A glutamate flanked by small hydrophobic residues marked the largely helical site studied here on small ribosomal subunit protein bS20 from Gammaproteobacteria. The binder was a 124-residue nanobody. Every structure and every effect on binding described below was predicted by computation, and none was measured.

Target sequence: MANSKSAEKRARQNKSRYELKHAQRSMVRTAVKNTNKSVEAKDSKSKDVMKEAQSVIDRMANKGVIHKNKAARIKSRLNSKVKSA

Starting nanobody: EVQLVESGGGVVQPGRSLRLSCAASGFHLMFYFMHWVRQAPGKGLEWIGYIASPELIKYNPSLKSLVTISRDDSTNTLYLQMNSLRAEDTAIYYCAKGGIFPGSPGSLGYLDYWGKGTLVTVSS

The two are predicted to dock like this:
Amino acid sequence: MANSKSAEKRARQNKSRYELKHAQRSMVRTAVKNTNKSVEAKDSKSKDVMKEAQSVIDRMANKGVIHKNKAARIKSRLNSKVKSA
Amino acid sequence: EVQLVESGGGVVQPGRSLRLSCAASGFHLMFYFMHWVRQAPGKGLEWIGYIASPELIKYNPSLKSLVTISRDDSTNTLYLQMNSLRAEDTAIYYCAKGGIFPGSPGSLGYLDYWGKGTLVTVSS
């Protein structure tokens, strides 16, 4: 009897954490997608967009949203794409 | 310097539609959770919704049928489309910059940068 309120609270907390992680991962994909889109359009601001994207990716790695090694790979791929454009 | 400037407010008749704009400078809005919030006369702040990407948009359930949030990344501009306006939609409408993480629905304390707002008056 007494543990049913605790179980309901834990279920709400788990759902909230799942939704947060989904949104955080979506933001990483969005940063990459938007940088690539700017580069593909040959936008004169693509280097400024890439710099801000790198800062966002670093902050997400520092908060544990993505592993630092994954963040480094993402940044390396973005930098190569900006240079080849 | 981060700046947000709302525009598009004014006096409109009930039942009409209105689109508000929020011009952002000092950052690229496409990387952040961007919010719309309103305040009716004599009332507290009411969260309208946010956009983080075209695929990640969330609305206050009580307003979802009345509003659409969008943005134009090339002009760094956030939009709020409002339809079928009613007298209770009279308010100052603010855009606000969040961070790279969503906040809790109904909590506005994490919004660091706000525009000055644009007044919408729905009146006959």

Residues were numbered sequentially along each chain, without an antibody scheme, making the glutamate target E52. The binder's CDR1 loop lay around it, CDR2 followed the target helix carrying A23 and T30, and CDR3 reached target L20, R59 and K63. Each candidate was compared with the template, the best design so far, and its mutations were carried forward only if it ranked higher.

## Candidate 1

Y32L, F33Y and E55Q together made the nanobody far less likely to bind, by the model. In the template, binder Y32 hydrogen-bonded to target E52, F33 rested on target M27, and E55 formed a salt bridge with target K33. The candidate could not be placed reliably on the target, so its contacts offered no explanation.

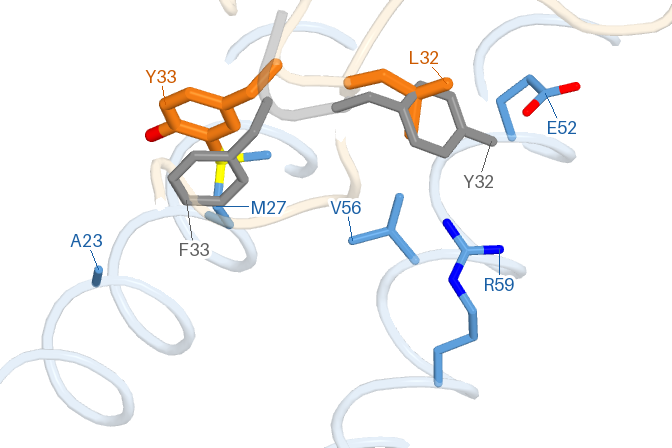
Y32L and F33Y near target M27 and E52, with old side chains gray, new ones orange and target residues blue. Each close-up shows one of several predicted models, with close polar atoms joined by dashes; the text goes by what most predictions agree on, which may be fewer bonds.

## Candidate 2

Combining Y32R, S53Y and P102E gave a predicted loss. Binder R32 formed a salt bridge with target E52, but position 53 left target T30 for A23, Q24, M27 and M60, and E102 lost the proline's contacts with target L20 and A23. The whole pose shifted, possibly to accommodate the tyrosine.

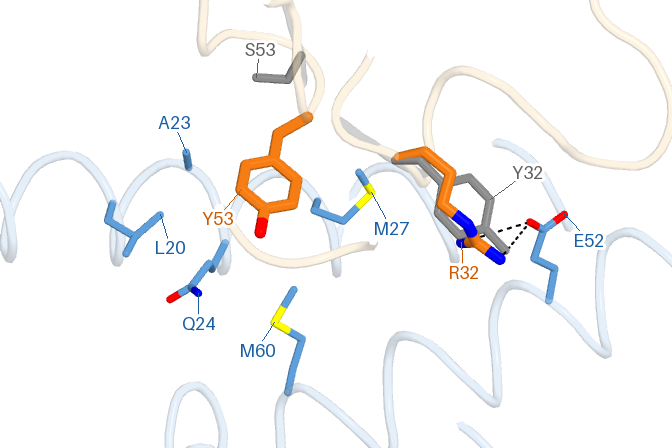
S53Y and Y32R near target M27 and E52, with the old binder laid onto the new pose.

## Candidate 3

L56Y, in CDR2, brought a predicted gain and entered the template. The leucine had touched only target A23, whereas the tyrosine lay against both H22 and A23 and hydrogen-bonded to the backbone of target E19. A broad, flat ring probably covered this stretch of helix better than a branched side chain.

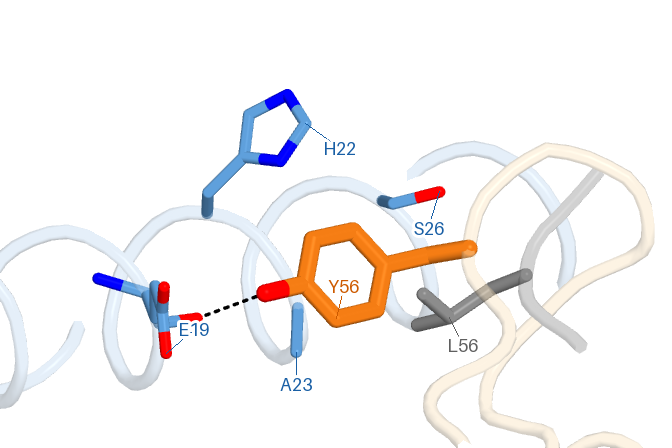
L56Y beside target E19, H22 and A23.

## Candidate 4

With M30F in CDR1, the nanobody was more likely to bind, by the model, and the mutation was kept. The phenylalanine preserved the methionine's contact with target N34 and added target A31. Alanine leaves room on a helix surface, which a rigid ring may have filled better than a flexible chain.

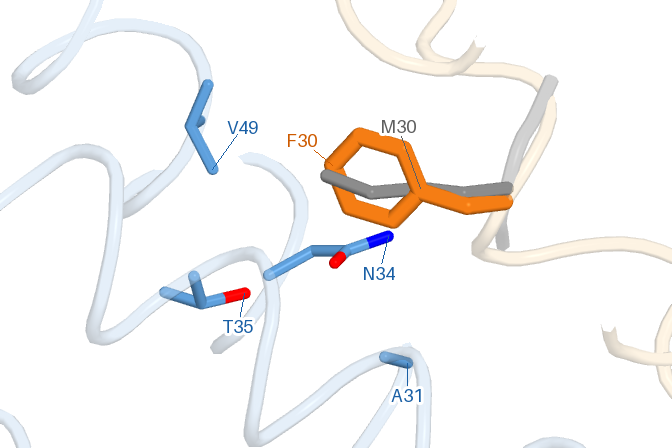
M30F beside target A31 and N34.

## Candidate 5

F27Y, Y32G and F101L left the prediction essentially unchanged. Binder position 27 had little contact to lose, but G32 gave up the tyrosine's interactions with target E52 and V56. Binder L101 only grazed target Q24 and K63, where the phenylalanine had leaned on K63 and V65. Neither lost ring appeared indispensable, although opposing effects could have cancelled.

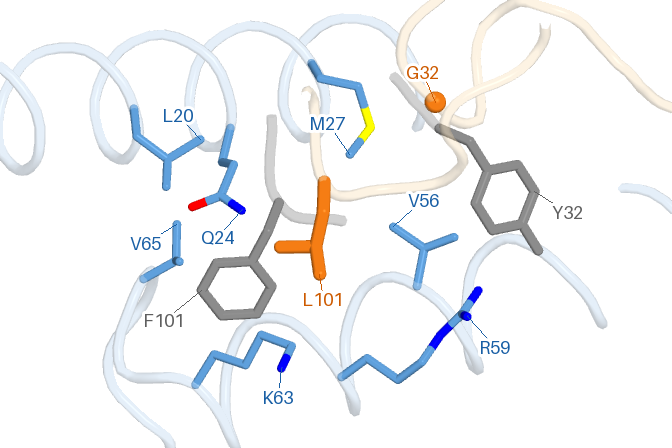
F101L and Y32G near target M27, V56 and K63.

## Candidate 6

A predicted loss followed F31L, Y56L and F101K. Binder L31 no longer reached target V49, L56 lost target H22, and K101 left target V65 while bringing a positive charge beside target K63. Undoing the earlier gain at binder position 56 probably contributed, but the individual costs could not be separated.

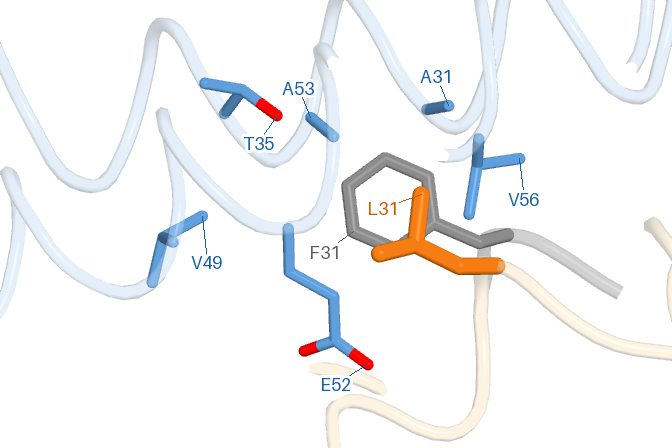
F31L among target A31, V49, A53 and V56.

## Candidate 7

F33S made no appreciable difference to predicted binding. The phenylalanine had covered target A23, Q24 and M27, while the serine merely brushed M27. New contacts elsewhere may have compensated, including binder A52 against target M27 and a hydrogen bond from binder Y32 to target R59. The template retained F33.

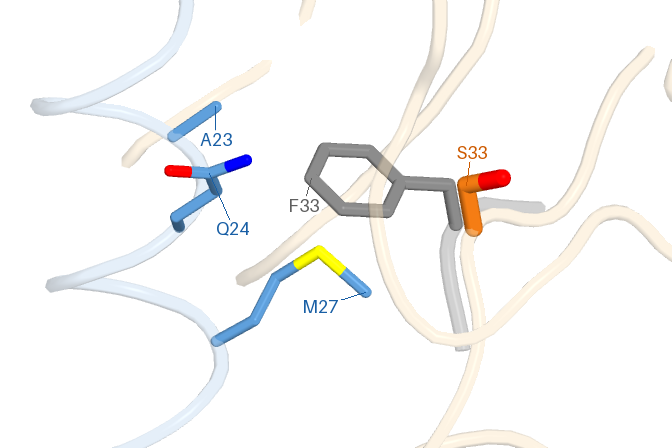
F33S facing target A23, Q24 and M27.

## Candidate 8

The candidate carrying H28F, P54A and Y56F was about as likely to bind as the template, by the model. Binder F28 exchanged the histidine's side-chain hydrogen bond to target E52 for added packing against target K45 and E52. Binder A54 lost the proline's contact with target T30, while F56 stayed on target H22 and A23. None of the mutations was retained.

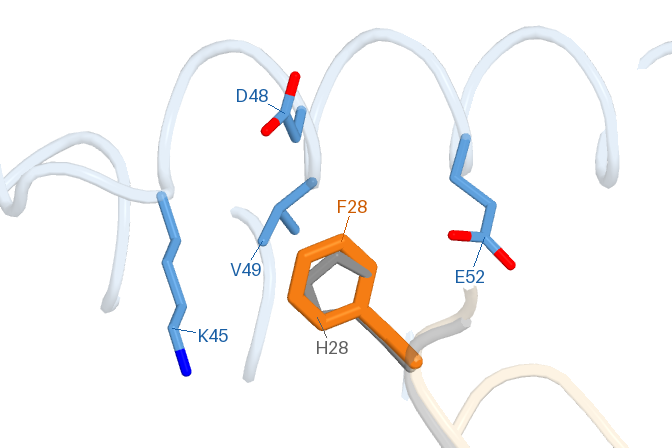
H28F beside target K45, D48, V49 and E52.

## Candidate 9

F30Q produced a large predicted loss. The glutamine hydrogen-bonded to target N34 but gave up target A31, and binder I100 lost target M27 and K63. Since methionine had also ranked below phenylalanine, this position seemed to favor a broad hydrophobic surface, for which a polar amide was a poor substitute.

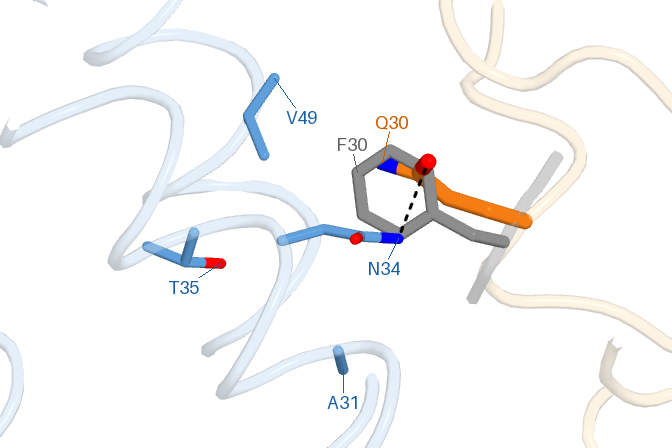
F30Q beside target A31 and N34.

## Candidate 10

H28F, I100V and F101G yielded a predicted gain, and all three passed into the template. Binder F28 again spread across target K45, D48, V49 and E52. In CDR3, V100 kept target R59 and M60 but released M27 and K63, while G101 left target K63 and V65 and took over from position 100 a backbone hydrogen bond to target Q24. A less bulky loop may have settled more easily, though no mutation was tested alone.

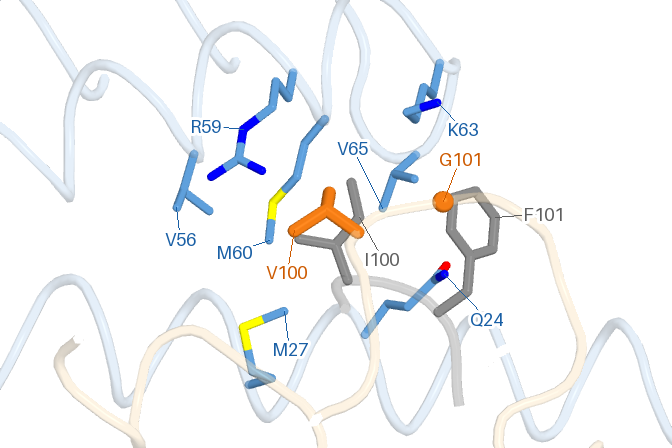
I100V and F101G near target Q24, R59, M60 and K63.

## Candidate 11

By the model, F28H, A52V and G101F left the nanobody much less likely to bind. Binder H28 lost target K45, and F101 traded the backbone bond to target Q24 for contacts with K63 and V65. Binder V52 reached target M27 as well as A23. Its added bulk may have displaced CDR2, since binder P54 lost target T30, but the two reversions confounded that reading.

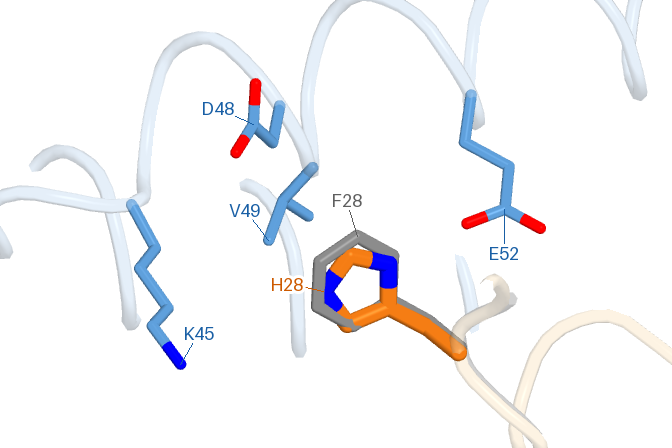
F28H beside target K45, D48, V49 and E52.

## Candidate 12

P54L alone resulted in a predicted loss. The proline had sat against target T30, whereas the leucine found no stable partner, and binder F30 lost target A31. As alanine had been tolerated in candidate 8, leucine's size was a likelier cause than the loss of proline's rigidity.

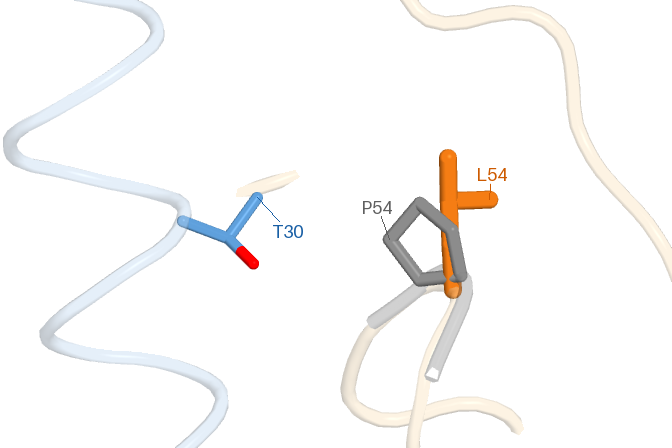
P54L beside target T30.

## Candidate 13

F28H, V100I and G103P amounted to neither a predicted gain nor a loss, and the template stood. Binder H28 gave up target K45, I100 added target V56 and a backbone bond to Q24, and P103 lost the glycine's glancing contact with target L20. Two of candidate 10's mutations had thus been reversed without evident cost. This hinted that binder G101 mattered most, even without its own bond to target Q24, although G103P prevented a clean comparison.

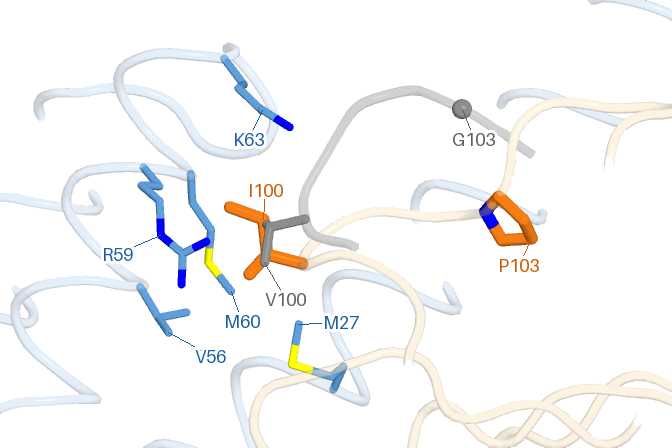
V100I and G103P near target V56, R59 and M60.

## Candidate 14

F33Y, S53Q and E55T led to a large predicted loss. Binder Y33 kept target M27 but lost L20, A23 and Q24, and T55 dropped an already marginal contact. Where binder S53 had hydrogen-bonded to target S26, the longer glutamine bonded to that residue's backbone and to target T30. Binder Y50 and A52 both left target A23, suggesting that CDR2 sat less closely.

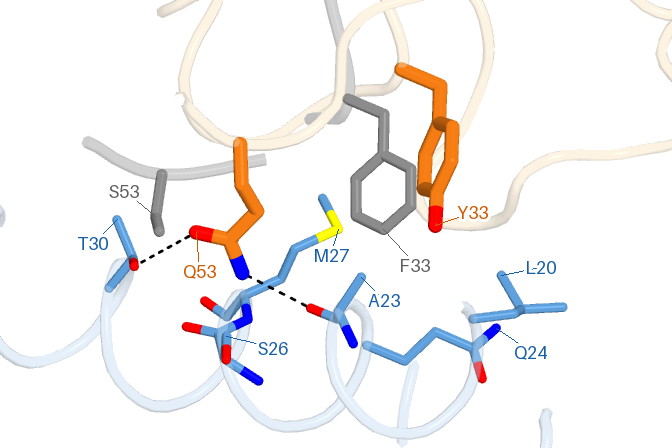
F33Y and S53Q near target A23, S26, M27 and T30.

## Candidate 15

On its own, S53Y made binding far less likely, by the model. The tyrosine touched target A23 and S26 but lacked the serine's hydrogen bond to S26. In CDR1, F30 lost target A31 and F33 lost target L20 and Q24, as though the ring had wedged the surfaces apart.

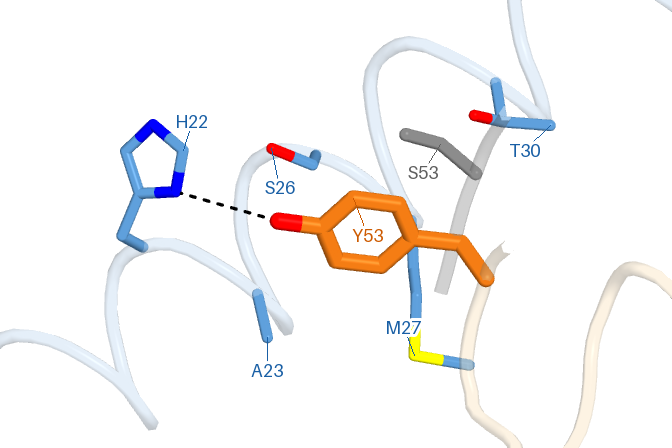
S53Y beside target A23, S26 and M27.

## Candidate 16

For Y32R, A52G and G101I, the predicted loss was large. Binder Y32 had hydrogen-bonded to both target E52 and R59; the arginine paired with E52 but placed a like charge near R59. Binder G52 lost target A23, and I101 lost the backbone bond to target Q24. Charge repulsion was one plausible cost, which the other mutations may have compounded.

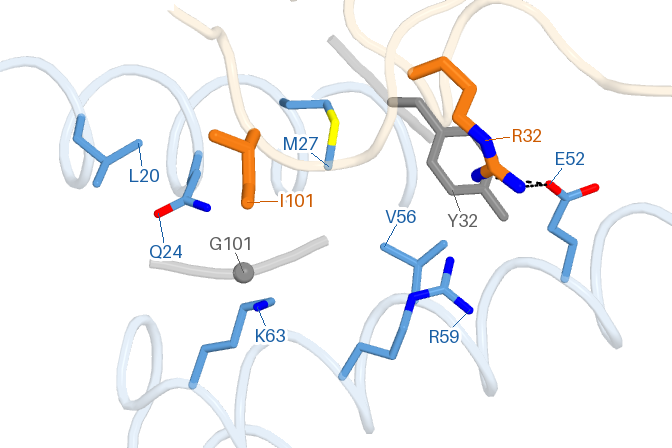
Y32R and G101I near target Q24, E52 and R59.

## Candidate 17

Y56F was effectively neutral in the prediction, and the template kept its tyrosine. The phenylalanine lay against target E19, H22 and A23 without the hydrogen bond to the E19 backbone. The earlier gain over leucine therefore probably came from the ring, with little owed to the hydroxyl.

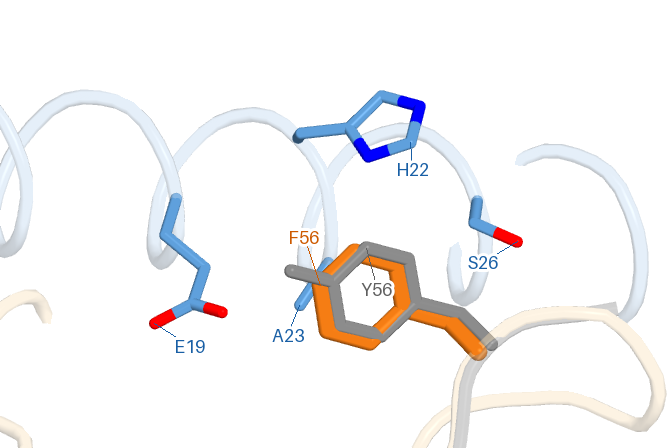
Y56F beside target E19, H22 and A23.

## Candidate 18

S53G caused a large predicted loss. The glycine lost the hydrogen bond to target S26 and only skimmed S26, M27 and T30. Binder F30 and F33 shed the same contacts as with S53Y, so crowding alone could not explain this position. The serine's short hydrogen-bonding side chain may have helped seat both loops.

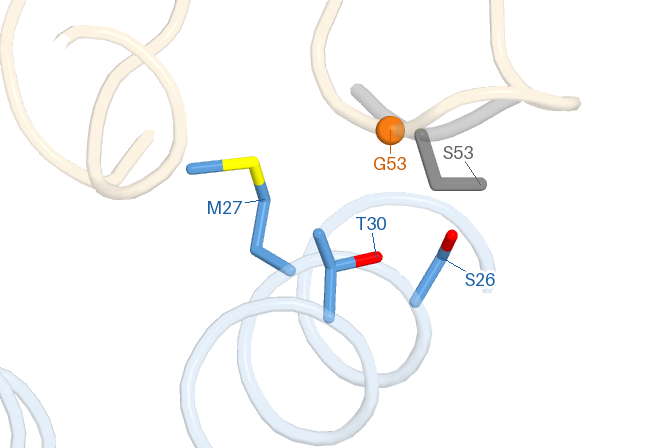
S53G beside target S26, M27 and T30.

## The final template

Candidate 10 was the best design overall. It carried H28F, M30F, L56Y, I100V and F101G, and was far more likely to bind than the starting nanobody, by the model, with a confidently predicted interface.

Final sequence: EVQLVESGGGVVQPGRSLRLSCAASGFFLFFYFMHWVRQAPGKGLEWIGYIASPEYIKYNPSLKSLVTISRDDSTNTLYLQMNSLRAEDTAIYYCAKGGVGPGSPGSLGYLDYWGKGTLVTVSS

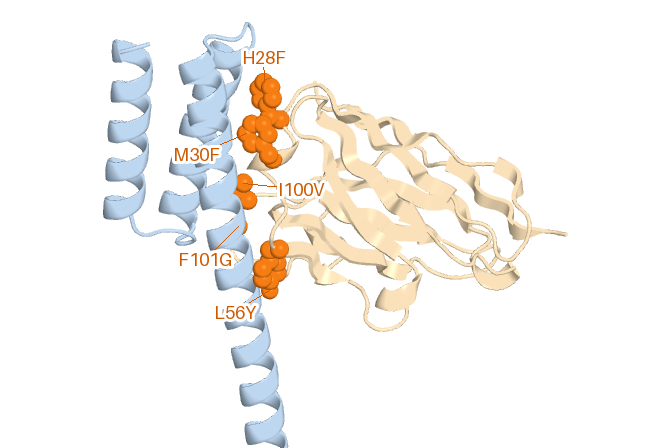
The final complex, with the target pale blue, the binder pale orange and side chains that differ from the start as orange spheres.

## What the predictions favored

The predictions favored an aromatic CDR1 around target A31, V49 and E52. The evidence was clearest for binder F30, while F28 and F31 made broad contacts but were changed only in combination. In CDR2 they favored serine at position 53, hydrogen-bonded to target S26, a compact residue such as proline at 54, and either tyrosine or phenylalanine at 56 against target H22 and A23. Less certainly, they favored valine or isoleucine at CDR3 position 100, against target R59 and M60, followed by glycine at 101.

The binder substitutions to avoid, by the model, were glutamine at 30, tyrosine or glycine at 53, and leucine at 54 or 56. Arginine at 32 and tyrosine at 33 appeared only in combinations with predicted losses, and so remained suspect. A new hydrogen bond or salt bridge was not enough for a predicted gain when the surrounding fit against the helices was disturbed.